# Designing a minibinder against a bacterial nucleotidyltransferase

Target sequence: MFQPDFLELLKLLNEEKVEYLIVGGYAVAAHGHPRFTRDLDIWVNPTIQNGKRIVSALDKFGFHSLGLKPGDFTQPDTAIQLGYPPLRVVFVTEMDGLTFKQSYPLRVEREEQNCPIYYIDLISLITNKKSTGREQDLEDAEFLSHMLEEN

Starting binder: RKIIERFEVEVEVDEDDPDLDEDIEDLNEDLEEIYEDVEDEEERERRMIRAIKRLARRLRRRRRGGGRRRRFLAKLLFDDDGRFQFLIIIR

The predicted pose of the binder on its target:
């Protein structure tokens, strides 16, 4: 279940035809590993055209004064965090172990309150979690691997 | 939505700073505690700015130089609903 501000942002991303994948804790939960998370992590296609679409969506959402430009979403290894606890949105341009071009066609669609939302697929998520090397991510990878075997 | 910037800082960090991610998460936790625990809006803002400045000073002191650099940009902003927004860009 998404907070209203998150859902409003996601609707705008869809309206502007932004190419994105939900990753992180929301994706882990969507694939059957319940966990508390306050961050909405969004992996974006790091192209200038997609960056223009993201900026347009953020402008419509009301974030024009943040000074974000299309090029900010094309830089390698970039994280852009908006908001502050308990509600955070994080855009990322890279995911360890993956490329957007290979993962995007595998996206999983879920409908939330009449809004389609696009998630990273389970196999790509496991690959990413194994690639980061962090203990929590490795624990997530192990749990998610069991979900893959049961499906 | 109308956004008003209250505070901004930019610091160069080493591309491979091994503690950056943890430090950012620690800052986010501190800001959450301040937001939840401090009722007075002016005191809340003051403590949030102080926490951000403390991280910025730590990053400046820890930078070794000589290699590739990333920029850490932090902004504290305020929306029409009176909620604080916190922007971080790392690139």
């Amino acid at each position: 279940m998404f907070q209203p501000d998150f859902l409003e942002l996601l609707k705008l991303l869809n309206e502007e035809k932004v190419e994105y994948l939900i990753v992180g804790g929301y994706a882990v939960a969507a694939h059957g590993h319940p966990r508390f998370t306050r961050d909405l992590d969004i992996w974006v296609n790091p192209t200038i055209q997609n960056g223009k679409r993201i900026v347009s969506a953020l402008d419509k959402f009301g974030f024009h004064s943040l000074g974000l430009k299309p090029g900010d979403f094309t830089q390698p290894d970039t994280a852009i965090q908006l908001g502050y606890p308990p509600l955070r949105v994080v855009f990322v341009t890279e995911m360890d172990g993956l490329t957007f071009k290979q993962s995007y066609p595998l996206r999983v669609e879920r409908e939330e309150q009449n809004c389609p939302i696009y998630y990273i697929d389970l196999i790509s998520l496991i690959t990413n979690k194994k690639s980061t090397g962090r203990e929590q991510d490795l624990e997530d990878a192990e749990f998610l691997s069991h979900m893959l075997e049961e499906n | 939505r109308k956004i008003i910037e209250r505070f901004e800082v930019e610091v160069e960090v080493d591309e491979d700073d091994p503690d950056l991610d943890e430090d950012i998460e620690d800052l986010n936790e501190d800001l959450e505690e301040i937001y939840e625990d401090v009722e007075d809006e002016e005191e809340r803002e003051r403590r949030m700015i102080r926490a951000i400045k403390r991280l910025a000073r730590r990053l400046r002191r820890r930078r070794r130089g000589g290699g590739r650099r990333r920029r850490f940009l932090a902004k504290l902003l305020f929306d029409d609903d009176g909620r604080f927004q916190f922007l971080i860009i790392i690139r």

Every structure and binding outcome here is a computed prediction, and none has been measured.

## Y35F

Binder Tyr35, in the first helix, rests against target Tyr84. Would the Y35F mutant be preferred over the starting design?

Result: No, the two are predicted to bind about equally, so the start remains the running best. Phe35 only grazes target Pro85, which suggests that neither the hydroxyl nor the Tyr84 contact matters much.

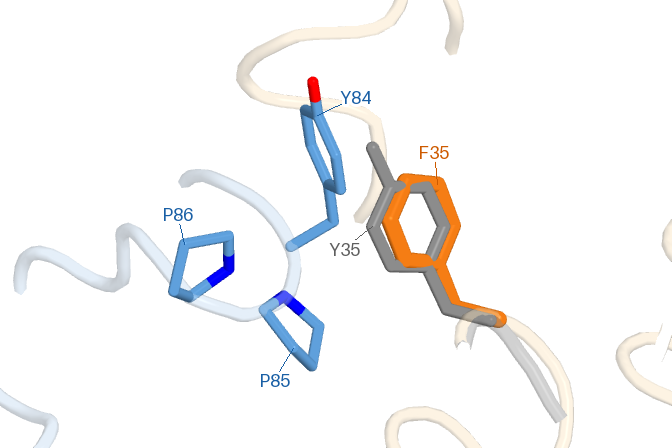
Y35F near target Tyr84, Pro85 and Pro86, with the old side chain gray, the new one orange and the target's residues blue. In every panel, a dashed line is a polar contact in that particular model; the text counts only contacts that most of the models share.

## F86A

In the binder's third strand, Phe86 forms a backbone hydrogen bond with target Gly83. Does F86A strengthen binding?

Result: No, predicted binding stays about the same, and the replacement is dropped. Ala86 hardly reaches Gly83, but binder Leu87 takes over the backbone bond. Binder Ile88 trades target Gln81 for Leu66 and Leu82, and binder Ile89 leaves target Ile80. The strand seems to compensate by shifting.

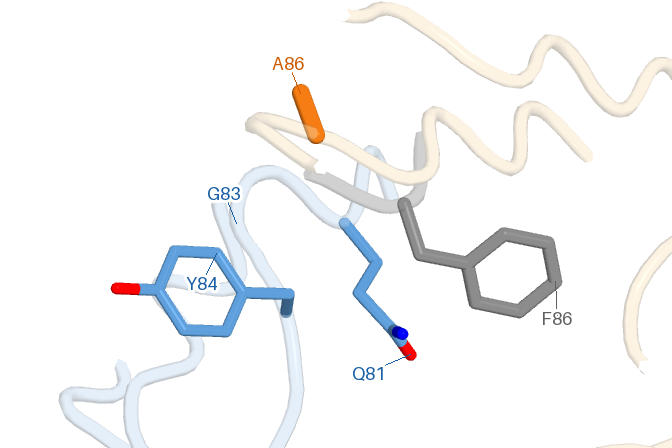
F86A with target Gln81, Gly83 and Tyr84.

## Y35L

Return to binder Tyr35 and its contact with target Tyr84. Does Y35L improve or worsen binding?

Result: Neither; the prediction looks neutral, and tyrosine stays. Leu35 still lies against Tyr84, so an aromatic ring appears unnecessary here.

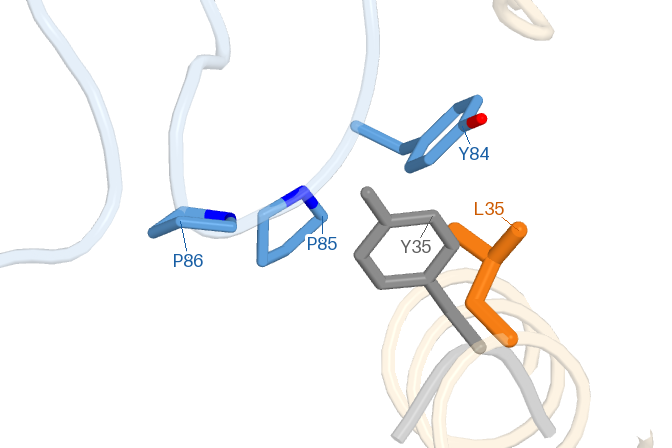
Y35L with target Tyr84, Pro85 and Pro86.

## R91L

The binder's last residue, Arg91, leans on target Asp72 and forms a salt bridge with it. Does R91L undermine what the running best does well?

Result: Yes, predicted binding is weaker, and arginine stays. The mutant has no reliable modelled placement. Leucine cannot pair with a carboxylate, so the strand's end probably loses an anchor.

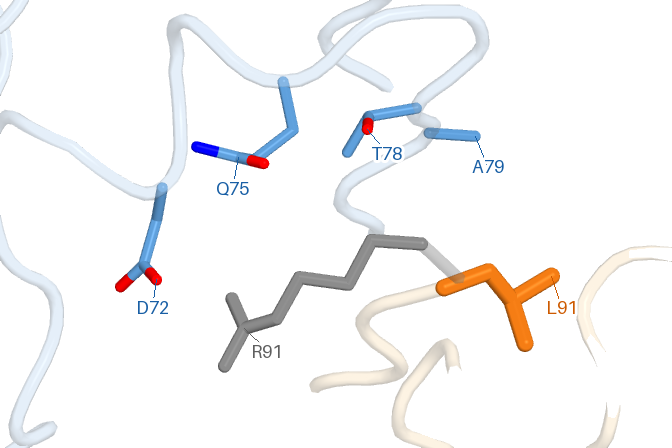
R91L with target Asp72, Gln75, Thr78 and Ala79.

## L77I

Leu77, in the binder's second strand, sits against target Leu66. What is the likely effect of L77I?

Result: No real change is predicted, and leucine stays. Ile77 keeps the Leu66 contact, suggesting that either hydrophobic shape serves.

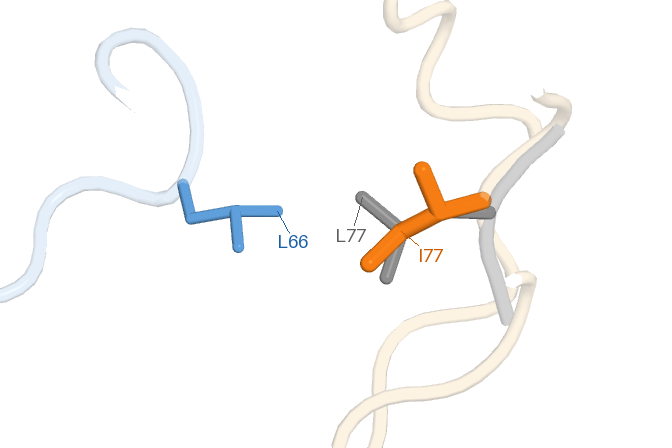
L77I with target Leu66.

## I24H, E41P and R83E

Binder Ile24, in the first helix, brushes target Gln81. Binder Glu41, in the second helix, has no lasting target contact, while Arg83, in the third strand, forms a salt bridge with target Asp5. Would a mutant combining I24H, E41P and R83E be preferred?

Result: Yes, it is predicted to bind better and becomes the running best. His24 hydrogen-bonds to Gln81, Pro41 and Glu83 make no consistent target contact, and binder Ile3 gains target Ser65. Giving Gln81 a polar partner may help, but no replacement can be credited individually.

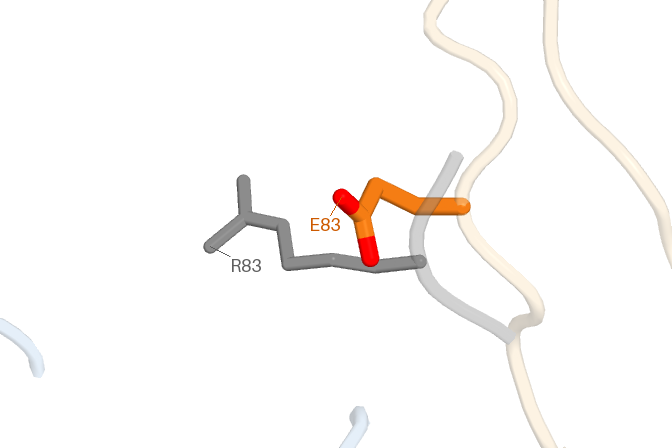
R83E, with the old binder laid onto the new pose and no target residue close enough to draw.

## E25P, Q85M and F86I

Binder Glu25, in the first helix, forms a salt bridge with target Arg88 and lies near the like-charged Asp39. Binder Gln85, in the third strand, touches target Phe63 and Leu66 and hydrogen-bonds to Ser65. Binder Phe86 bonds to the backbone of target Gly83 and touches Pro85. Do E25P, Q85M and F86I together strengthen binding?

Result: No, predicted binding is much weaker, and all three are discarded. No dependable pose emerges. Proline could disrupt the helix while removing the salt bridge, and methionine lacks glutamine's amide, but the three effects cannot be separated.

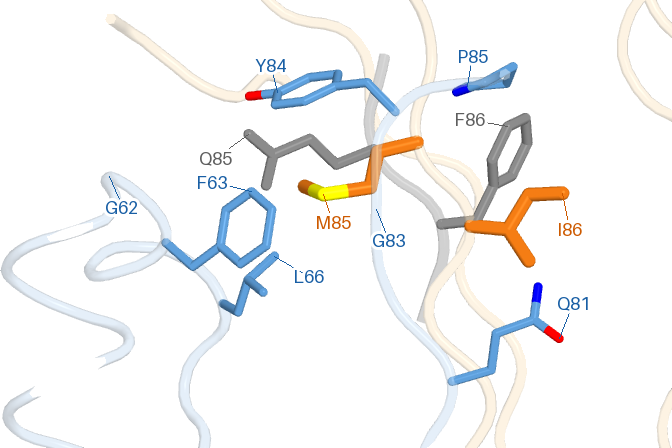
Q85M and F86I with target Gly62, Phe63, Leu66, Gln81, Gly83, Tyr84 and Pro85.

## N28S

Asn28, in the binder's first helix, hydrogen-bonds to target Gln81 and rests against target Arg88. Does N28S improve or worsen binding?

Result: It worsens predicted binding sharply, so asparagine stays. The mutant cannot be placed with confidence. Serine is also polar, but is probably too short to serve both partners.

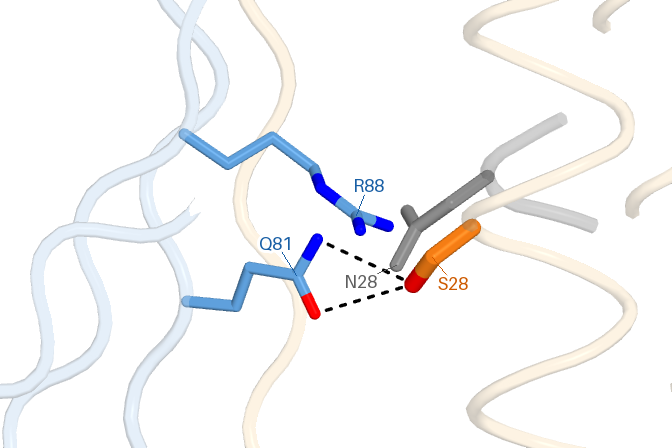
N28S with target Gln81 and Arg88.

## L87K

Binder Leu87, in the third strand, now lies against target Leu68. Does L87K undermine the running best?

Result: No, it improves predicted binding and becomes the running best. Lys87 touches target Leu66, Leu68 and Leu82 and hydrogen-bonds to the Leu66 backbone. Its long carbon chain plausibly supplies hydrophobic contact while its amine reaches a carbonyl.

Other shifts may contribute. Binder Leu77 gains target Ser65, binder Phe84 gains target Pro85, and binder Gln85 bonds to the backbone of target Gly62. Binder Glu15 escapes the like charge of target Asp77, though binder Ile3 loses Ser65 and binder Asp21 loses a salt bridge to target Arg134.

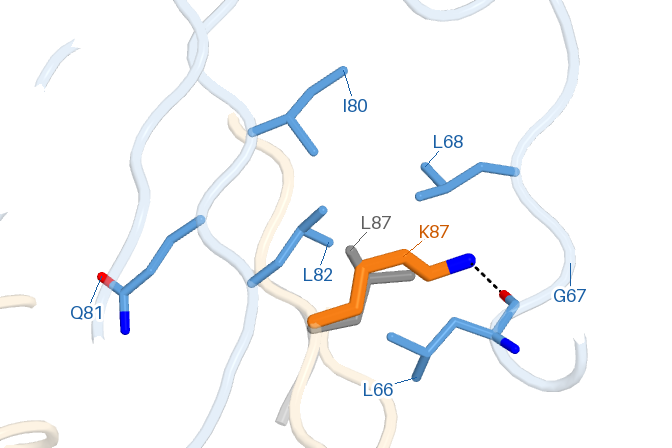
L87K with target Leu66, Gly67, Leu68, Ile80, Gln81 and Leu82.

## N28S, Y35E and I90V

Binder Asn28 contacts target Gln81 and Arg88, and binder Tyr35 now rests on target Pro85. Ile90, in the binder's third strand, pairs with the backbone of target Ala79. What is the likely effect of N28S, Y35E and I90V together?

Result: A large loss is predicted, and none is kept. The model finds no trustworthy pose. N28S was damaging alone and could account for this, so we learn little about the other two.

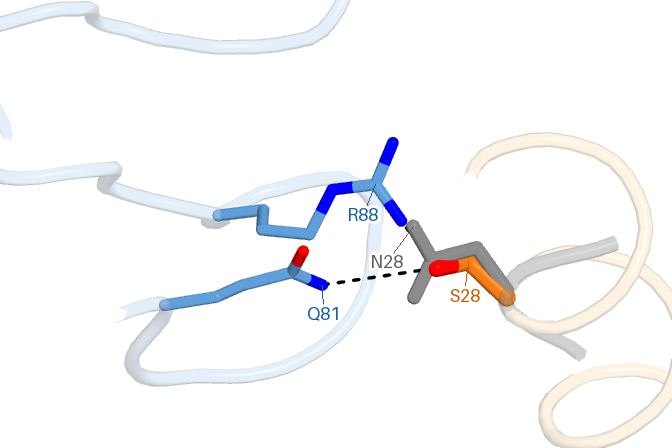
N28S with target Gln81 and Arg88.

## F86L

Binder Phe86 now lies against target Gln81 and Gly83 and keeps its backbone bond to Gly83. Would the F86L mutant be preferred?

Result: No, the running best is predicted to bind far better and stays. Leu86 retains only the backbone bond. Binder Glu25, Leu77 and Phe84 lose target Arg88, Ser65 and Pro85, respectively, while binder Asp21, Tyr35 and Met48 gain target Arg134, Pro86 and Tyr84. Since alanine was tolerated earlier, the ring may matter specifically in the present arrangement.

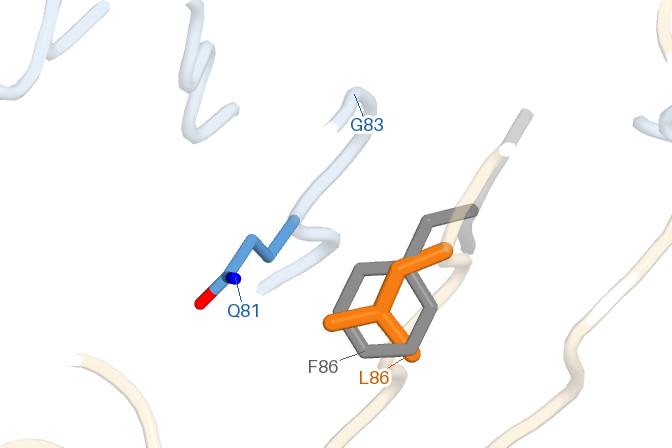
F86L with target Gln81 and Gly83.

## I88L

Binder Ile88, in the third strand, touches target Gln81 and pairs with its backbone. Does I88L strengthen binding?

Result: No, predicted binding falls steeply, and isoleucine stays. The mutant's position on the target is uncertain. Isoleucine's beta-branched side chain favors strands, so leucine may support the pairing less well.

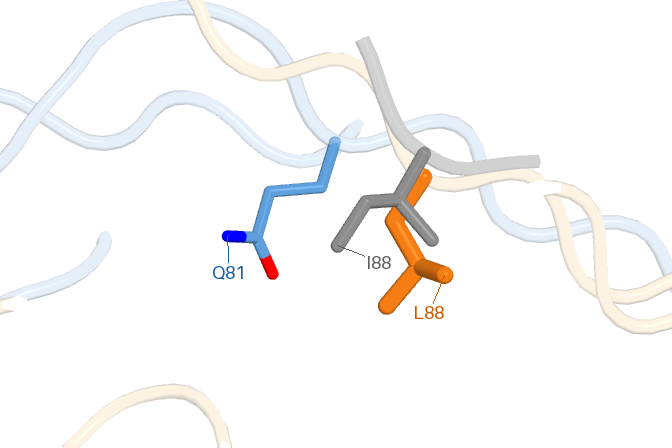
I88L with target Gln81.

## E32I

Glu32, in the binder's first helix, forms a salt bridge with target Arg38. Does E32I improve or worsen binding?

Result: It greatly worsens predicted binding and is dropped. Ile32 only skims target Arg38 and Arg88. A hydrophobic side chain offers these arginines no countercharge, which likely explains the loss.

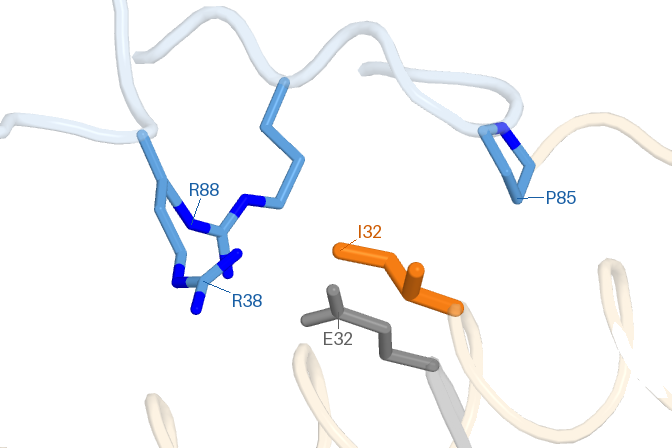
E32I with target Arg38, Pro85 and Arg88.

## E32Q

Take the same salt bridge between binder Glu32 and target Arg38. Does E32Q undermine the running best?

Result: Yes, predicted binding is far weaker, and glutamate stays. Gln32 makes only glancing contact with target Arg38, Pro85 and Pro86, although binder Ile3 regains target Ser65. Glutamine preserves size and polarity, so both replacements at this position point to the negative charge as what counts.

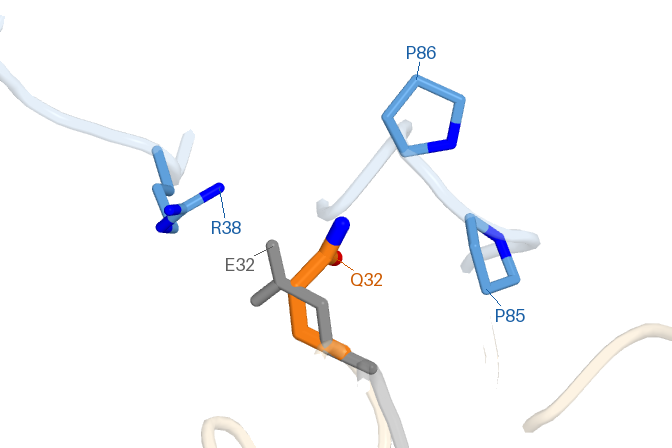
E32Q with target Arg38, Pro85 and Pro86.

## D79Y

Asp79, in the binder's second strand, has no persistent target contact. What is the likely effect of D79Y?

Result: A large gain is predicted, and this mutant becomes the running best. Tyr79 only brushes target Ser65, too little to explain the gain. Tyrosine suits strands better than aspartate does, so it may steady the binder's sheet.

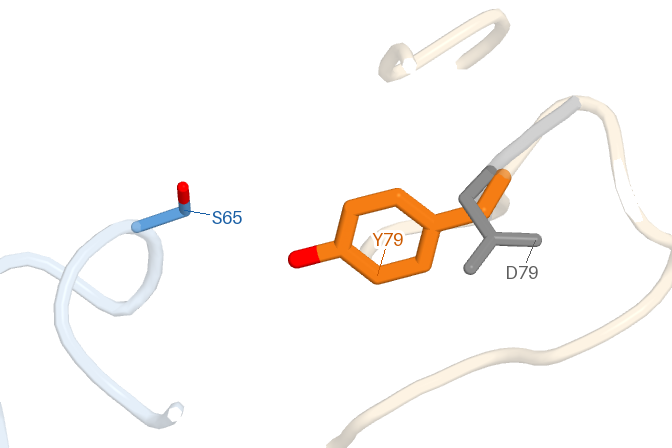
D79Y with target Ser65.

## I88L with Tyr79 in place

Binder Ile88 still touches target Gln81 and pairs with its backbone. Would the I88L mutant be preferred now?

Result: No, it is predicted to bind less well, and isoleucine stays. Leu88 keeps both Gln81 contacts. Binder Asn28 and Glu32 gain target Pro85, binder Tyr35 moves from Pro85 to target Tyr84, and binder Phe84 and Phe86 lose Pro85 and Gln81, respectively. Isoleucine's shape may hold its neighbors in a better arrangement.

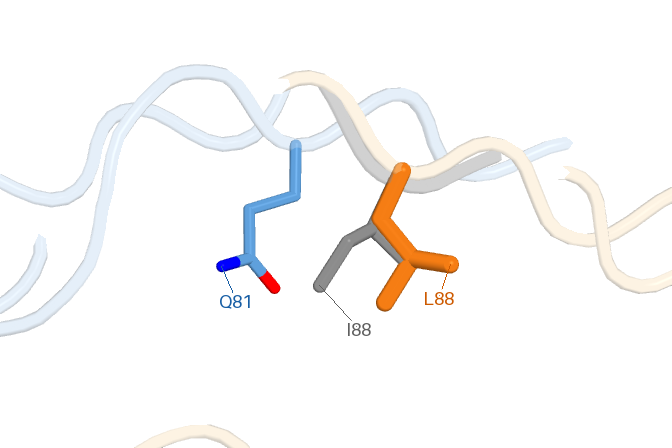
I88L with target Gln81.

## The overall best design

The best design carries I24H, E41P, D79Y, R83E and L87K. Its modelled interface is confident, and it is predicted to bind far better than the start.

Final binder: RKIIERFEVEVEVDEDDPDLDEDHEDLNEDLEEIYEDVEDPEERERRMIRAIKRLARRLRRRRRGGGRRRRFLAKLLFYDDGEFQFKIIIR

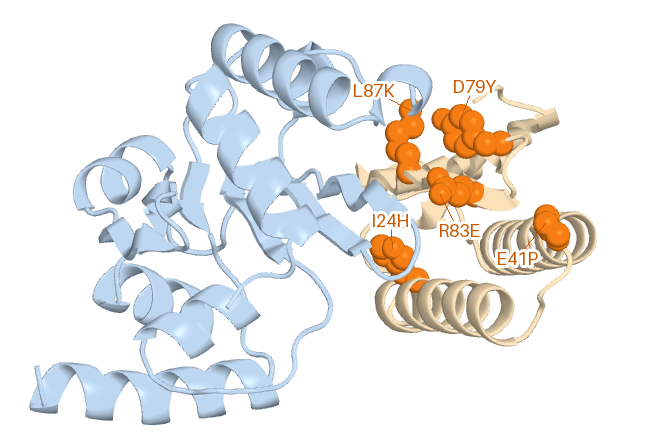
The whole final complex, with the target pale blue, the binder pale orange and side chains that differ from the start as orange spheres.

## What this target wants

The predictions favor a binder strand whose positions 86, 88 and 90 pair with the backbones of target Gly83, Gln81 and Ala79. In the improved designs, that strand prefers phenylalanine at 86 and isoleucine at 88. Lysine at 87 suits the target's Leu66, Leu68 and Leu82 patch, and arginine at 91 complements target Asp72.

On the binder's first helix, they favor a negative charge at 32 for target Arg38 and asparagine at 28 for target Gln81 and Arg88. Binder His24 and Glu25 also meet those last two residues, though neither was tested alone. Tyrosine is favored at binder position 79 for uncertain reasons, while positions 35 and 77 tolerated the hydrophobic replacements tried.

The predictions argue against removing the charge at binder position 32 or 91, shortening Asn28, or putting leucine at 86 or 88, however conservative those last replacements look.